Mutating a minibinder against a RES domain-containing protein

The target is a RES domain-containing protein: MYPDIWAACRETAAPGPLKGTLLRLVESQEQVATNRLVDSLEEQAALEAMLEATKPPLPAEGPRHYLLVTPFRYPPLRHGSRFGRRFEPSLFYGSLSLSTLLAEAAFYRFYFWYGMAIPPASALVTRHTVFEAAYRSRRGLRLQEPPFDAFRDALTHPADYRATQQLGTALREAGVQAFEYRSARDEGINVALFTPRALADARPRSQEHWLCETDGAHVRFLGETQTQVHVLPLERFLVEGVLPMPAA

Starting binder: SERALLKKFIRRAFEKYQDTGSQIYRRIFISLILYFFGDDDWPRLFQSTFEELRALLKEVMNA

Here is the predicted structure of the unmutated complex.
């Protein structure tokens, strides 16, 4: 049995102004990815035409910049997300600090690594973009604050998303556009947006190319302007010796 | 031919997805599968497991 957080909190919750700047880490731009699949410029053009013919529609409202629109454009994964059920529209997730962003990303790199039936023979190297975007809404909440902070254990559960998915559905139905919440993977704060209208600007405020190296023991990140490698060991994410696997 | 080219792209996209776990290559693979079958049901395919996608690759290569 999991708590009905909205039922417990709705009479004292007061959606109101929320604004800030988020960080989000995404994989490399699609154009770079497609270049690796073709043997000529003619093939590149053919592949891009095929992909354009099948892309999901753009959201009706909000910014058109691909980094800002893509999280809303594609459906959720099989198990949804922390605050979204698999058949609901996708949420836009970000973090309020680089430390929290990298912890969230590293967790999902380990999730991928340990989700394979046969582990990779060597480290996986992937390319990413970290970008900044402003958010702003008149209908926002801070789940790290009262009355929601009474449910911290459910809100930060390492693998069981049932309470937070129920809350996410209720918040969307109540017209909440954006909310901040405590990370389950770090000591910092994340943000989730239900709608592109919560993005304050037409484009990211900054973006930076990052490399990621994943093996079974560590995830390592290096940004193009950084001189230090950020290392996140597997042990950081274990709960009673086991990597949590969200079931959604 | 377009069909042979499409099969090449589908196979290569799956191989890159398998080799890296990249969600971009997964989306490319799914998009090309939808193109191959003339389908537009992104949620059904996007929610497929890795092994279900591998089975789709095998189906396309044998078609």
């Amino acid at each position: 049995m999991y708590p009905d957080i909205w039922a417990a909190c709705r009479e004292t919750a007061a959606p109101g102004p929320l604004k800030g700047t988020l960080l989000r880490l995404v994989e490399s731009q699609e154009q770079v990815a497609t270049n690796r699949l073709v043997d000529s410029l003619e093939e590149q053009a053919a592949l891009e035409a095929m992909l354009e013919a099948t892309k999901p529609p753009l959201p009706a409202e909000g910014p058109r910049h691909y980094l800002l629109v893509t999280p809303f454009r594609y459906p959720p994964l099989r198990h949804g997300s922390r605050f979204g059920r698999r058949f609901e529209p996708s949420l836009f997730y970000g973090s309020l600090s680089l430390s929290t962003l990298l912890a969230e990303a590293a967790f999902y790199r380990f999730y991928f690594w340990y989700g394979m039936a046969i582990p990779p023979a060597s480290a996986l190297v992937t390319r990413h973009t970290v970008f900044e975007a402003a958010y702003r809404s008149r209908r926002g909440l801070r789940l790290q604050e009262p009355p929601f902070d009474a449910f911290r254990d459910a809100l930060t559960h390492p693998a069981d998303y049932r309470a937070t998915q129920q809350l996410g559905t209720a918040l969307r139905e109540a017209g909440v556009q954006a909310f901040e919440y405590r990370s389950a993977r770090d000591e910092g704060i994340n943000v989730a947006l239900f709608t592109p209208r919560a993005l304050a600007d037409a484009r990211p405020r900054s973006q930076e190319h990052w490399l990621c190296e994943t093996d079974g023991a560590h995830v390592r990140f290096l940004g193009e302007t950084q001189t230090q490698v950020h290392v996140l060991p597997l042990e950081r994410f274990l709960v009673e010796g086991v990597l949590p696997m969200p079931a959604a | 031919s377009e069909r042979a080219l499409l099969k090449k792209f589908i196979r290569r996209a799956f191989e890159k997805y398998q080799d890296t776990g990249s969600q971009i290559y997964r989306r490319i693979f799914i998009s090309l599968i939808l193109y191959f079958f003339g389908d537009d049901d992104w949620p059904r395919l996007f929610q497929s497991t890795f092994e279900e996608l591998r089975a789709l690759l095998k189906e396309v290569m044998n078609a």

All structures and binding effects here are computed, not measured.

The first variant is Q23Y+Y25F+L32I. Binder Q23 and Y25 hydrogen-bond to target E27 and A33 respectively, while L32 contacts target L47, M50 and L51. The combination is predicted to be neutral for binding, so the starting design remains the incumbent, the base for further mutations. Y23 gains target L77, F25 gains R36 but loses its hydrogen bond, and I32 keeps only L47. Gains and losses may cancel.

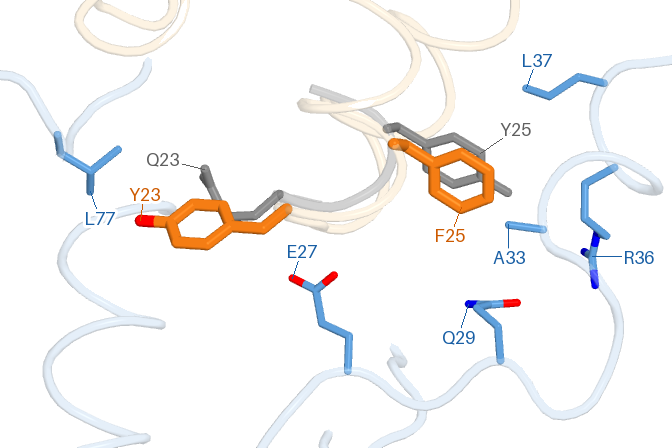
Y25F and Q23Y near target E27, A33, R36 and L77, with old side chains gray, new ones orange and target residues blue. In every panel, a dashed line is a polar contact in that particular model; the description keeps to bonds found in a majority of the models.

F9H changes a binder ring lying against target V38, E43, L47 and M50. Predicted binding strength is lower than for the incumbent. Histidine retains only V38 and L47, and is probably too polar for this largely hydrophobic patch.

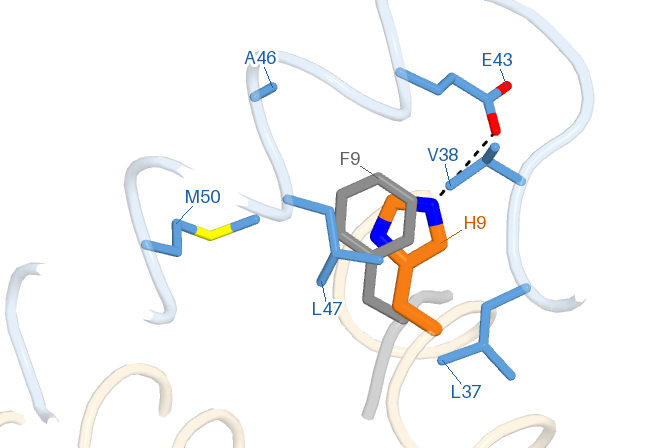
F9H beside target V38, E43, L47 and M50.

P43R replaces a proline in binder helix 3 that touches target P75. The model suggests that it raises affinity, and this variant becomes the incumbent. Arginine keeps P75, reaches target F87 and hydrogen-bonds to the R86 backbone, so its longer reach likely helps.

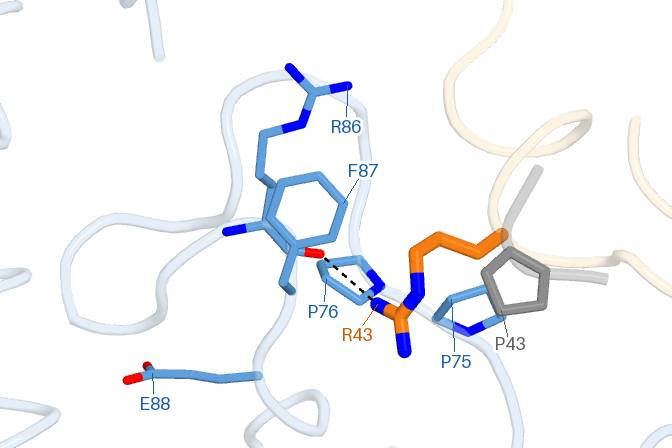
P43R beside target P75, R86 and F87.

K16Y alters a helix 1 lysine that grazes target R36 and L37. The mutation is computed to be unfavorable. Tyrosine packs against both, while binder W42 loses target P75; the contacts offer no clear explanation.

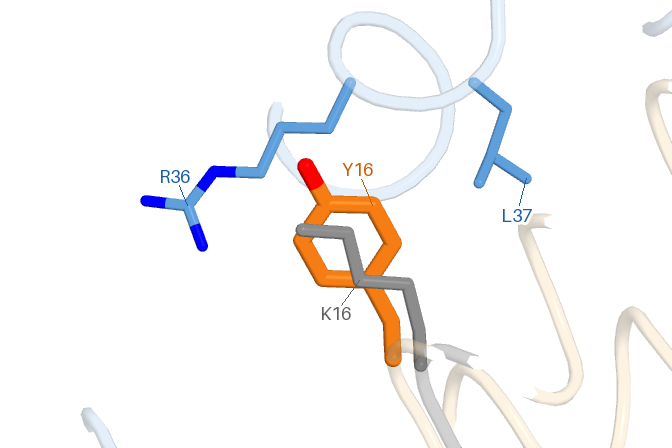
K16Y beside target R36 and L37.

Y35K+T49V changes a helix 2 tyrosine covering target M50, A53 and T54, and a loop threonine near target R78. Modelled binding is far weaker than for the incumbent. V49 meets R78, but K35 retains only M50. Lost aromatic packing is the likelier cause, though neither mutation is isolated.

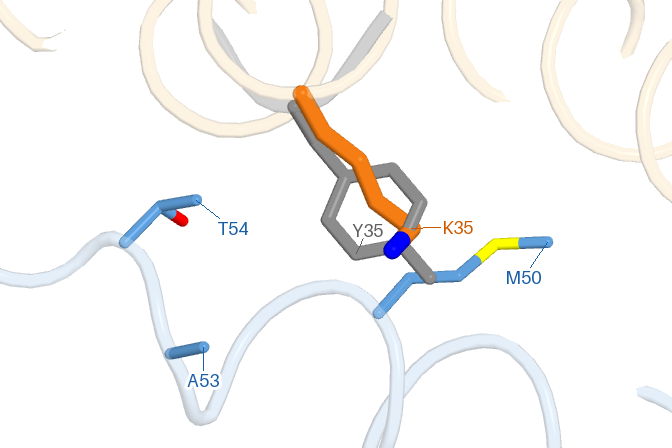
Y35K beside target M50, A53 and T54.

In L5F+L32F+R43L, the original residues touch target E43, the L47/M50/L51 patch and P75/R86/F87, respectively. The model suggests that affinity ends up much lower. F5 gains contacts, but F32 and binder F9 both lose M50, and L43 lacks the R86 hydrogen bond. The added rings may crowd the hydrophobic patch.

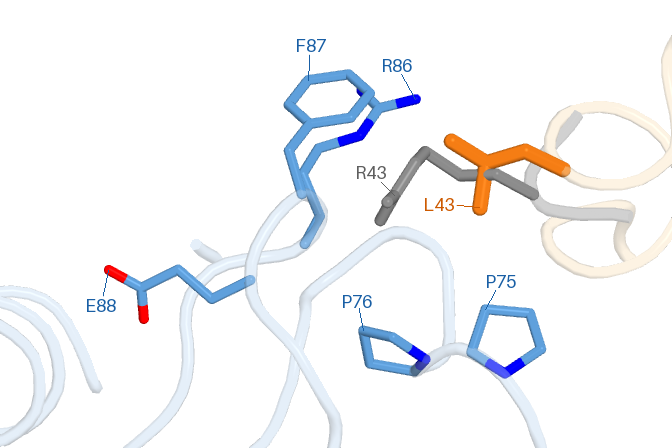
R43L beside target P75, R86 and F87.

A13M enlarges a helix 1 alanine that scarcely reaches target L37. It is predicted to be strongly unfavorable. Methionine contacts target L37 and L47, but binder R12 and I28 lose their packing against L37, suggesting that the extra bulk displaces its neighbors.

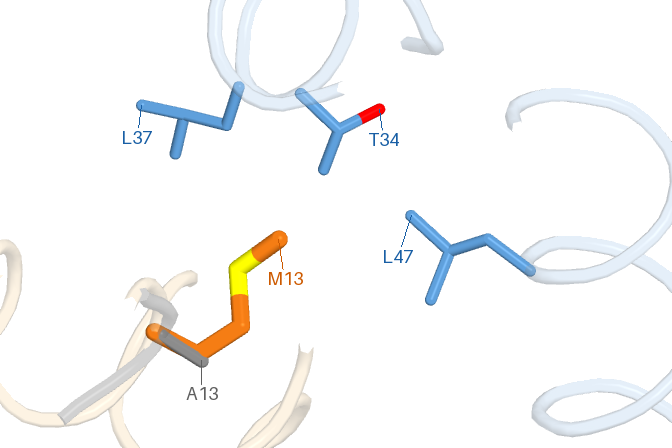
A13M beside target T34, L37 and L47.

R43A+Q47K replaces two helix 3 residues that hydrogen-bond to target R86; Q47 also bonds to the target P76 backbone. Computed binding falls below the incumbent's. A43 only brushes target P75, and K47 keeps its packing without the hydrogen bonds. Either loss could be responsible.

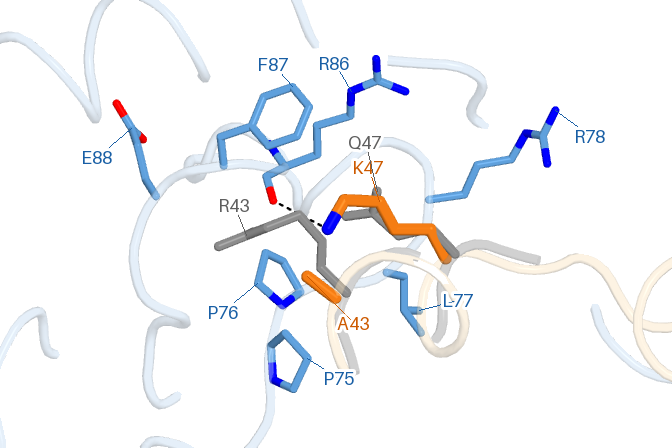
Q47K and R43A beside target P75, P76, R86 and F87.

D19E+L32I+Q47R changes an aspartate near target L124, the leucine on target L47, M50 and L51, and the glutamine bonded to target P76 and R86. The model suggests a large drop in affinity. E19 remains peripheral, I32 loses M50 and L51, and R47 trades the P76 and R86 bonds for contact with F87. The latter two mutations seem the likelier causes.

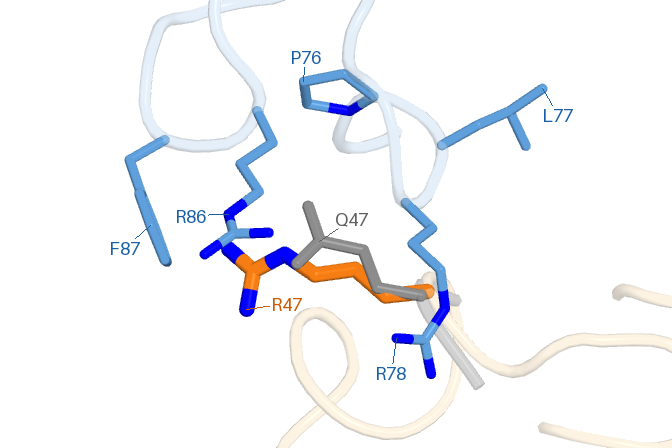
Q47R beside target P76, R78, R86 and F87.

R43I+F46M alters two binder residues on target P75, with R43 also touching R86 and F87, and F46 touching Y74. The pair is predicted to be favorable and is carried forward. I43 keeps P75 and F87, M46 keeps P75, and binder F50 gains target F112. Several hydrogen bonds disappear, so better packing may be the reason, but neither mutation can be credited alone.

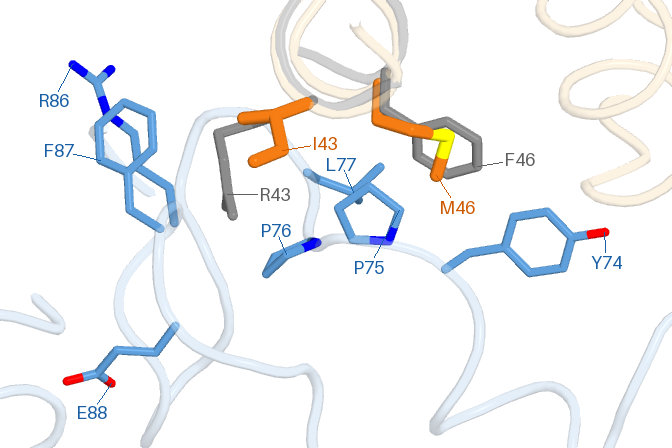
F46M and R43I beside target Y74, P75 and F87.

I24L reshapes a helix 2 residue resting on target E27 and Q29. Predicted binding seems level with the incumbent, which stays. Leucine contacts target E27, E30 and A33 and restores a backbone hydrogen bond to E27. Packing lost elsewhere, including at target L37 and F112, may offset this.

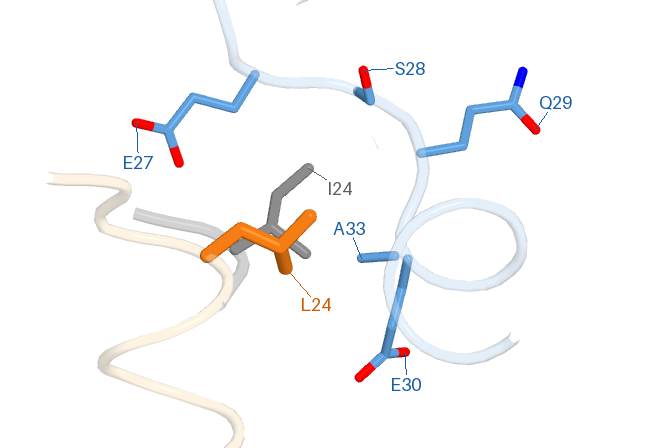
I24L beside target E27, Q29, E30 and A33.

I24L+L45V+E51D repeats that mutation while changing binder L45, which has no stable target contact, and E51, which hydrogen-bonds to the target A117 backbone. The model suggests that this lowers affinity. The shorter D51 no longer reaches A117. Since I24L alone appears neutral, that loss or an internal effect of V45 is the probable cause.

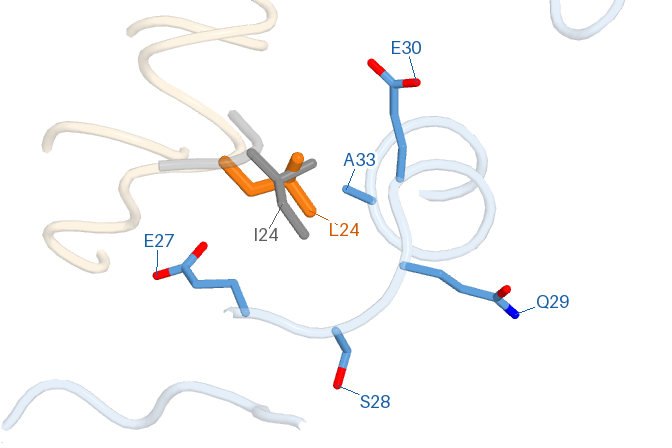
I24L near target E27, S28, E30 and A33.

K16Y+S48A changes the lysine skirting target R36 and L37, plus a loop serine with no lasting target contact. The pair is computed to be unfavorable. Y16 again packs against both target residues. With the earlier single mutation, this suggests that tyrosine carries a cost the contacts do not reveal.

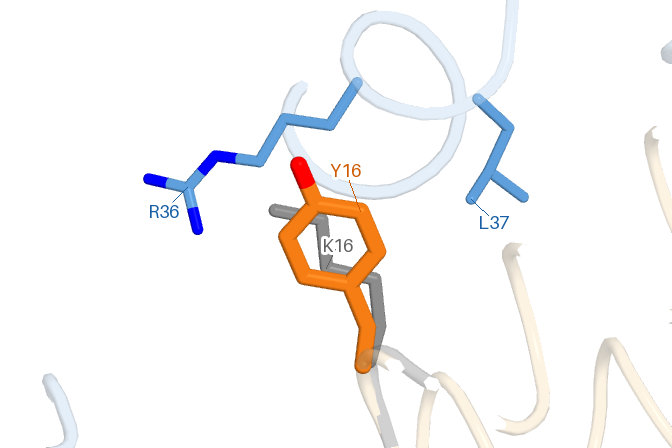
K16Y near target R36 and L37.

D19E+E52M alters the aspartate near target L124 and a helix 4 glutamate salt-bridged to target R78. Binding is expected to be weaker than for the incumbent. E19 gains nothing, and uncharged M52 hardly meets R78, which points to the missing salt bridge.

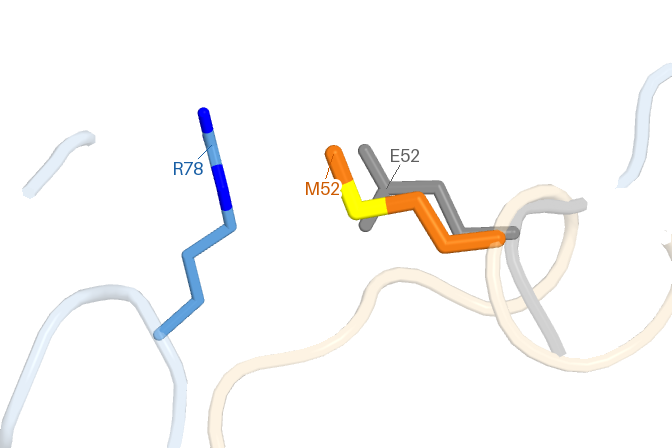
E52M beside target R78.

R12W+W42S replaces an arginine bonded to target D39 and the L37 backbone, and a tryptophan spanning target T54, P56, Y74 and P75. The model suggests that affinity falls sharply. W12 merely packs against L37, and S42 has no steady hold on the target. Both losses plausibly matter, though their shares cannot be separated.

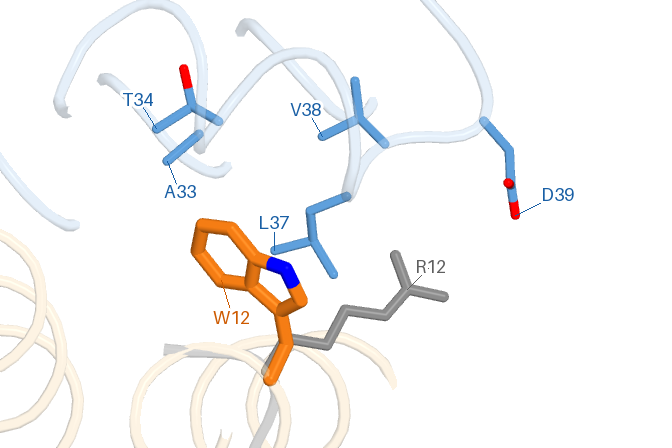
R12W beside target L37, V38 and D39.

Q23M+I24L+I43R changes two binder residues at target E27 and one on target P75 and F87. The set is predicted to be neutral and is not kept. M23 trades E27 for target L77, L24 reaches target E30 and A33, and R43 regains the R86 backbone. The hydrogen bond lost at E27 may balance these gains.

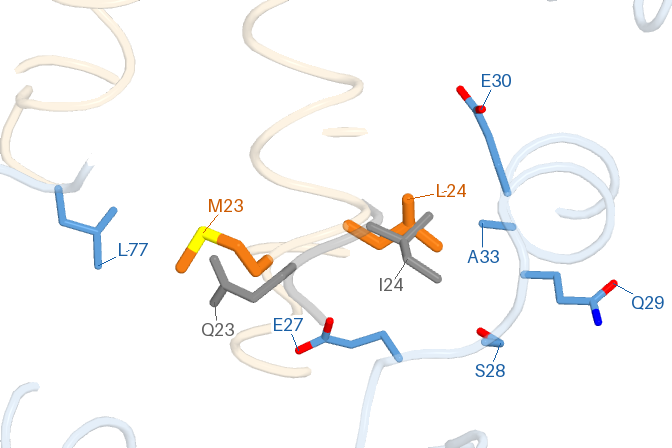
I24L and Q23M beside target E27, E30, A33 and L77.

E2D+F9H alters two helix 1 residues that both touch target M50. Modelled binding strength is lower than for the incumbent. Both lose M50, although H9 now hydrogen-bonds to target E43. As with F9H alone, reduced hydrophobic packing is a likely reason.

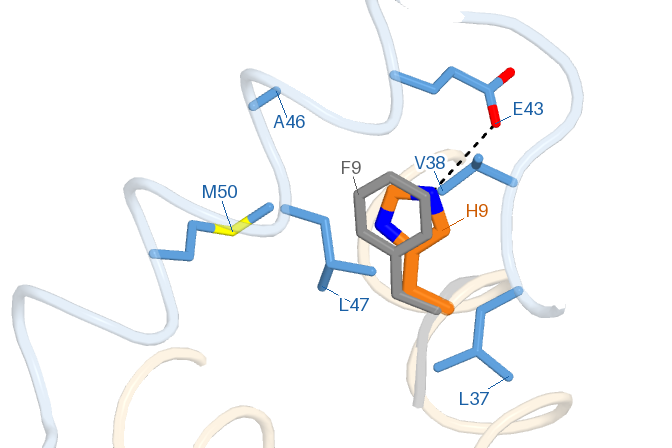
F9H near target V38, E43, L47 and M50.

I24L+I43R+T49D changes the isoleucines on target E27/Q29 and P75/F87, plus the loop threonine grazing target R78. The model suggests that affinity rises, making this the incumbent. L24 bonds to E27 through its backbone, R43 bonds to the target R86 backbone, and D49 forms a salt bridge with R78. The first two mutations appear neutral alongside Q23M, so the new charge pair is a plausible contributor, though T49D is never tested alone.

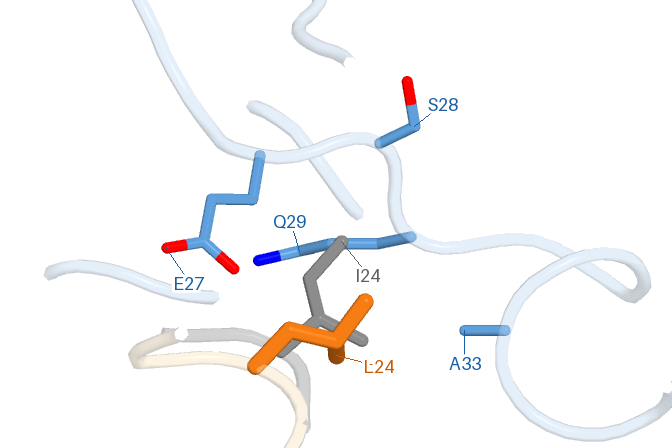
I24L beside target E27, S28, Q29 and A33.

That variant is the best overall, with predicted binding far stronger than at the start. Its net mutations are I24L+P43R+F46M+T49D: SERALLKKFIRRAFEKYQDTGSQLYRRIFISLILYFFGDDDWRRLMQSDFEELRALLKEVMNA

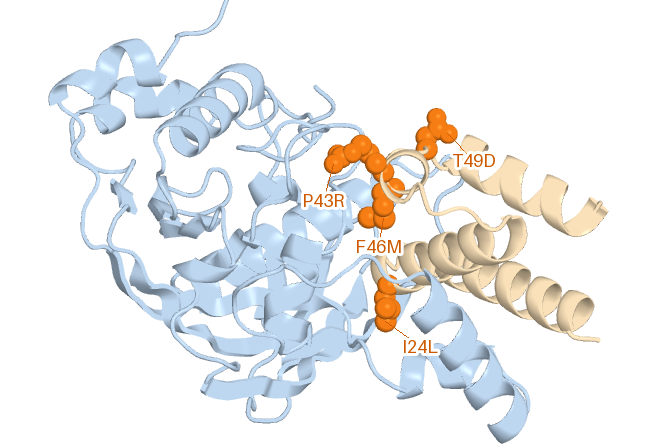
The final complex, with the target pale blue, the binder pale orange and side chains that differ from the start as orange spheres.

The predictions favor a binder that covers the target's hydrophobic stretch from L47 to T54 with aromatic F9 and Y35 and a leucine at 32, while binder W42 spans target T54 to P75. Complementary charges flank this core: binder K8 and R12 face the acidic target D39/E43 patch, and binder D49 and E52 pair with target R78. Along the target loop from P75 to F87, the preferred designs have a hydrogen-bonding glutamine at binder position 47, methionine at 46, and arginine or isoleucine at 43 to reach F87. Position 24 accepts leucine or isoleucine.

The predictions disfavor histidine at binder position 9, methionine in place of the small A13, and tyrosine at 16, even though the last two add contacts. Combined mutations also argue, less directly, against removing the rings at 35 and 42, replacing Q47 with a basic residue, or giving up the salt bridges at 12 and 52.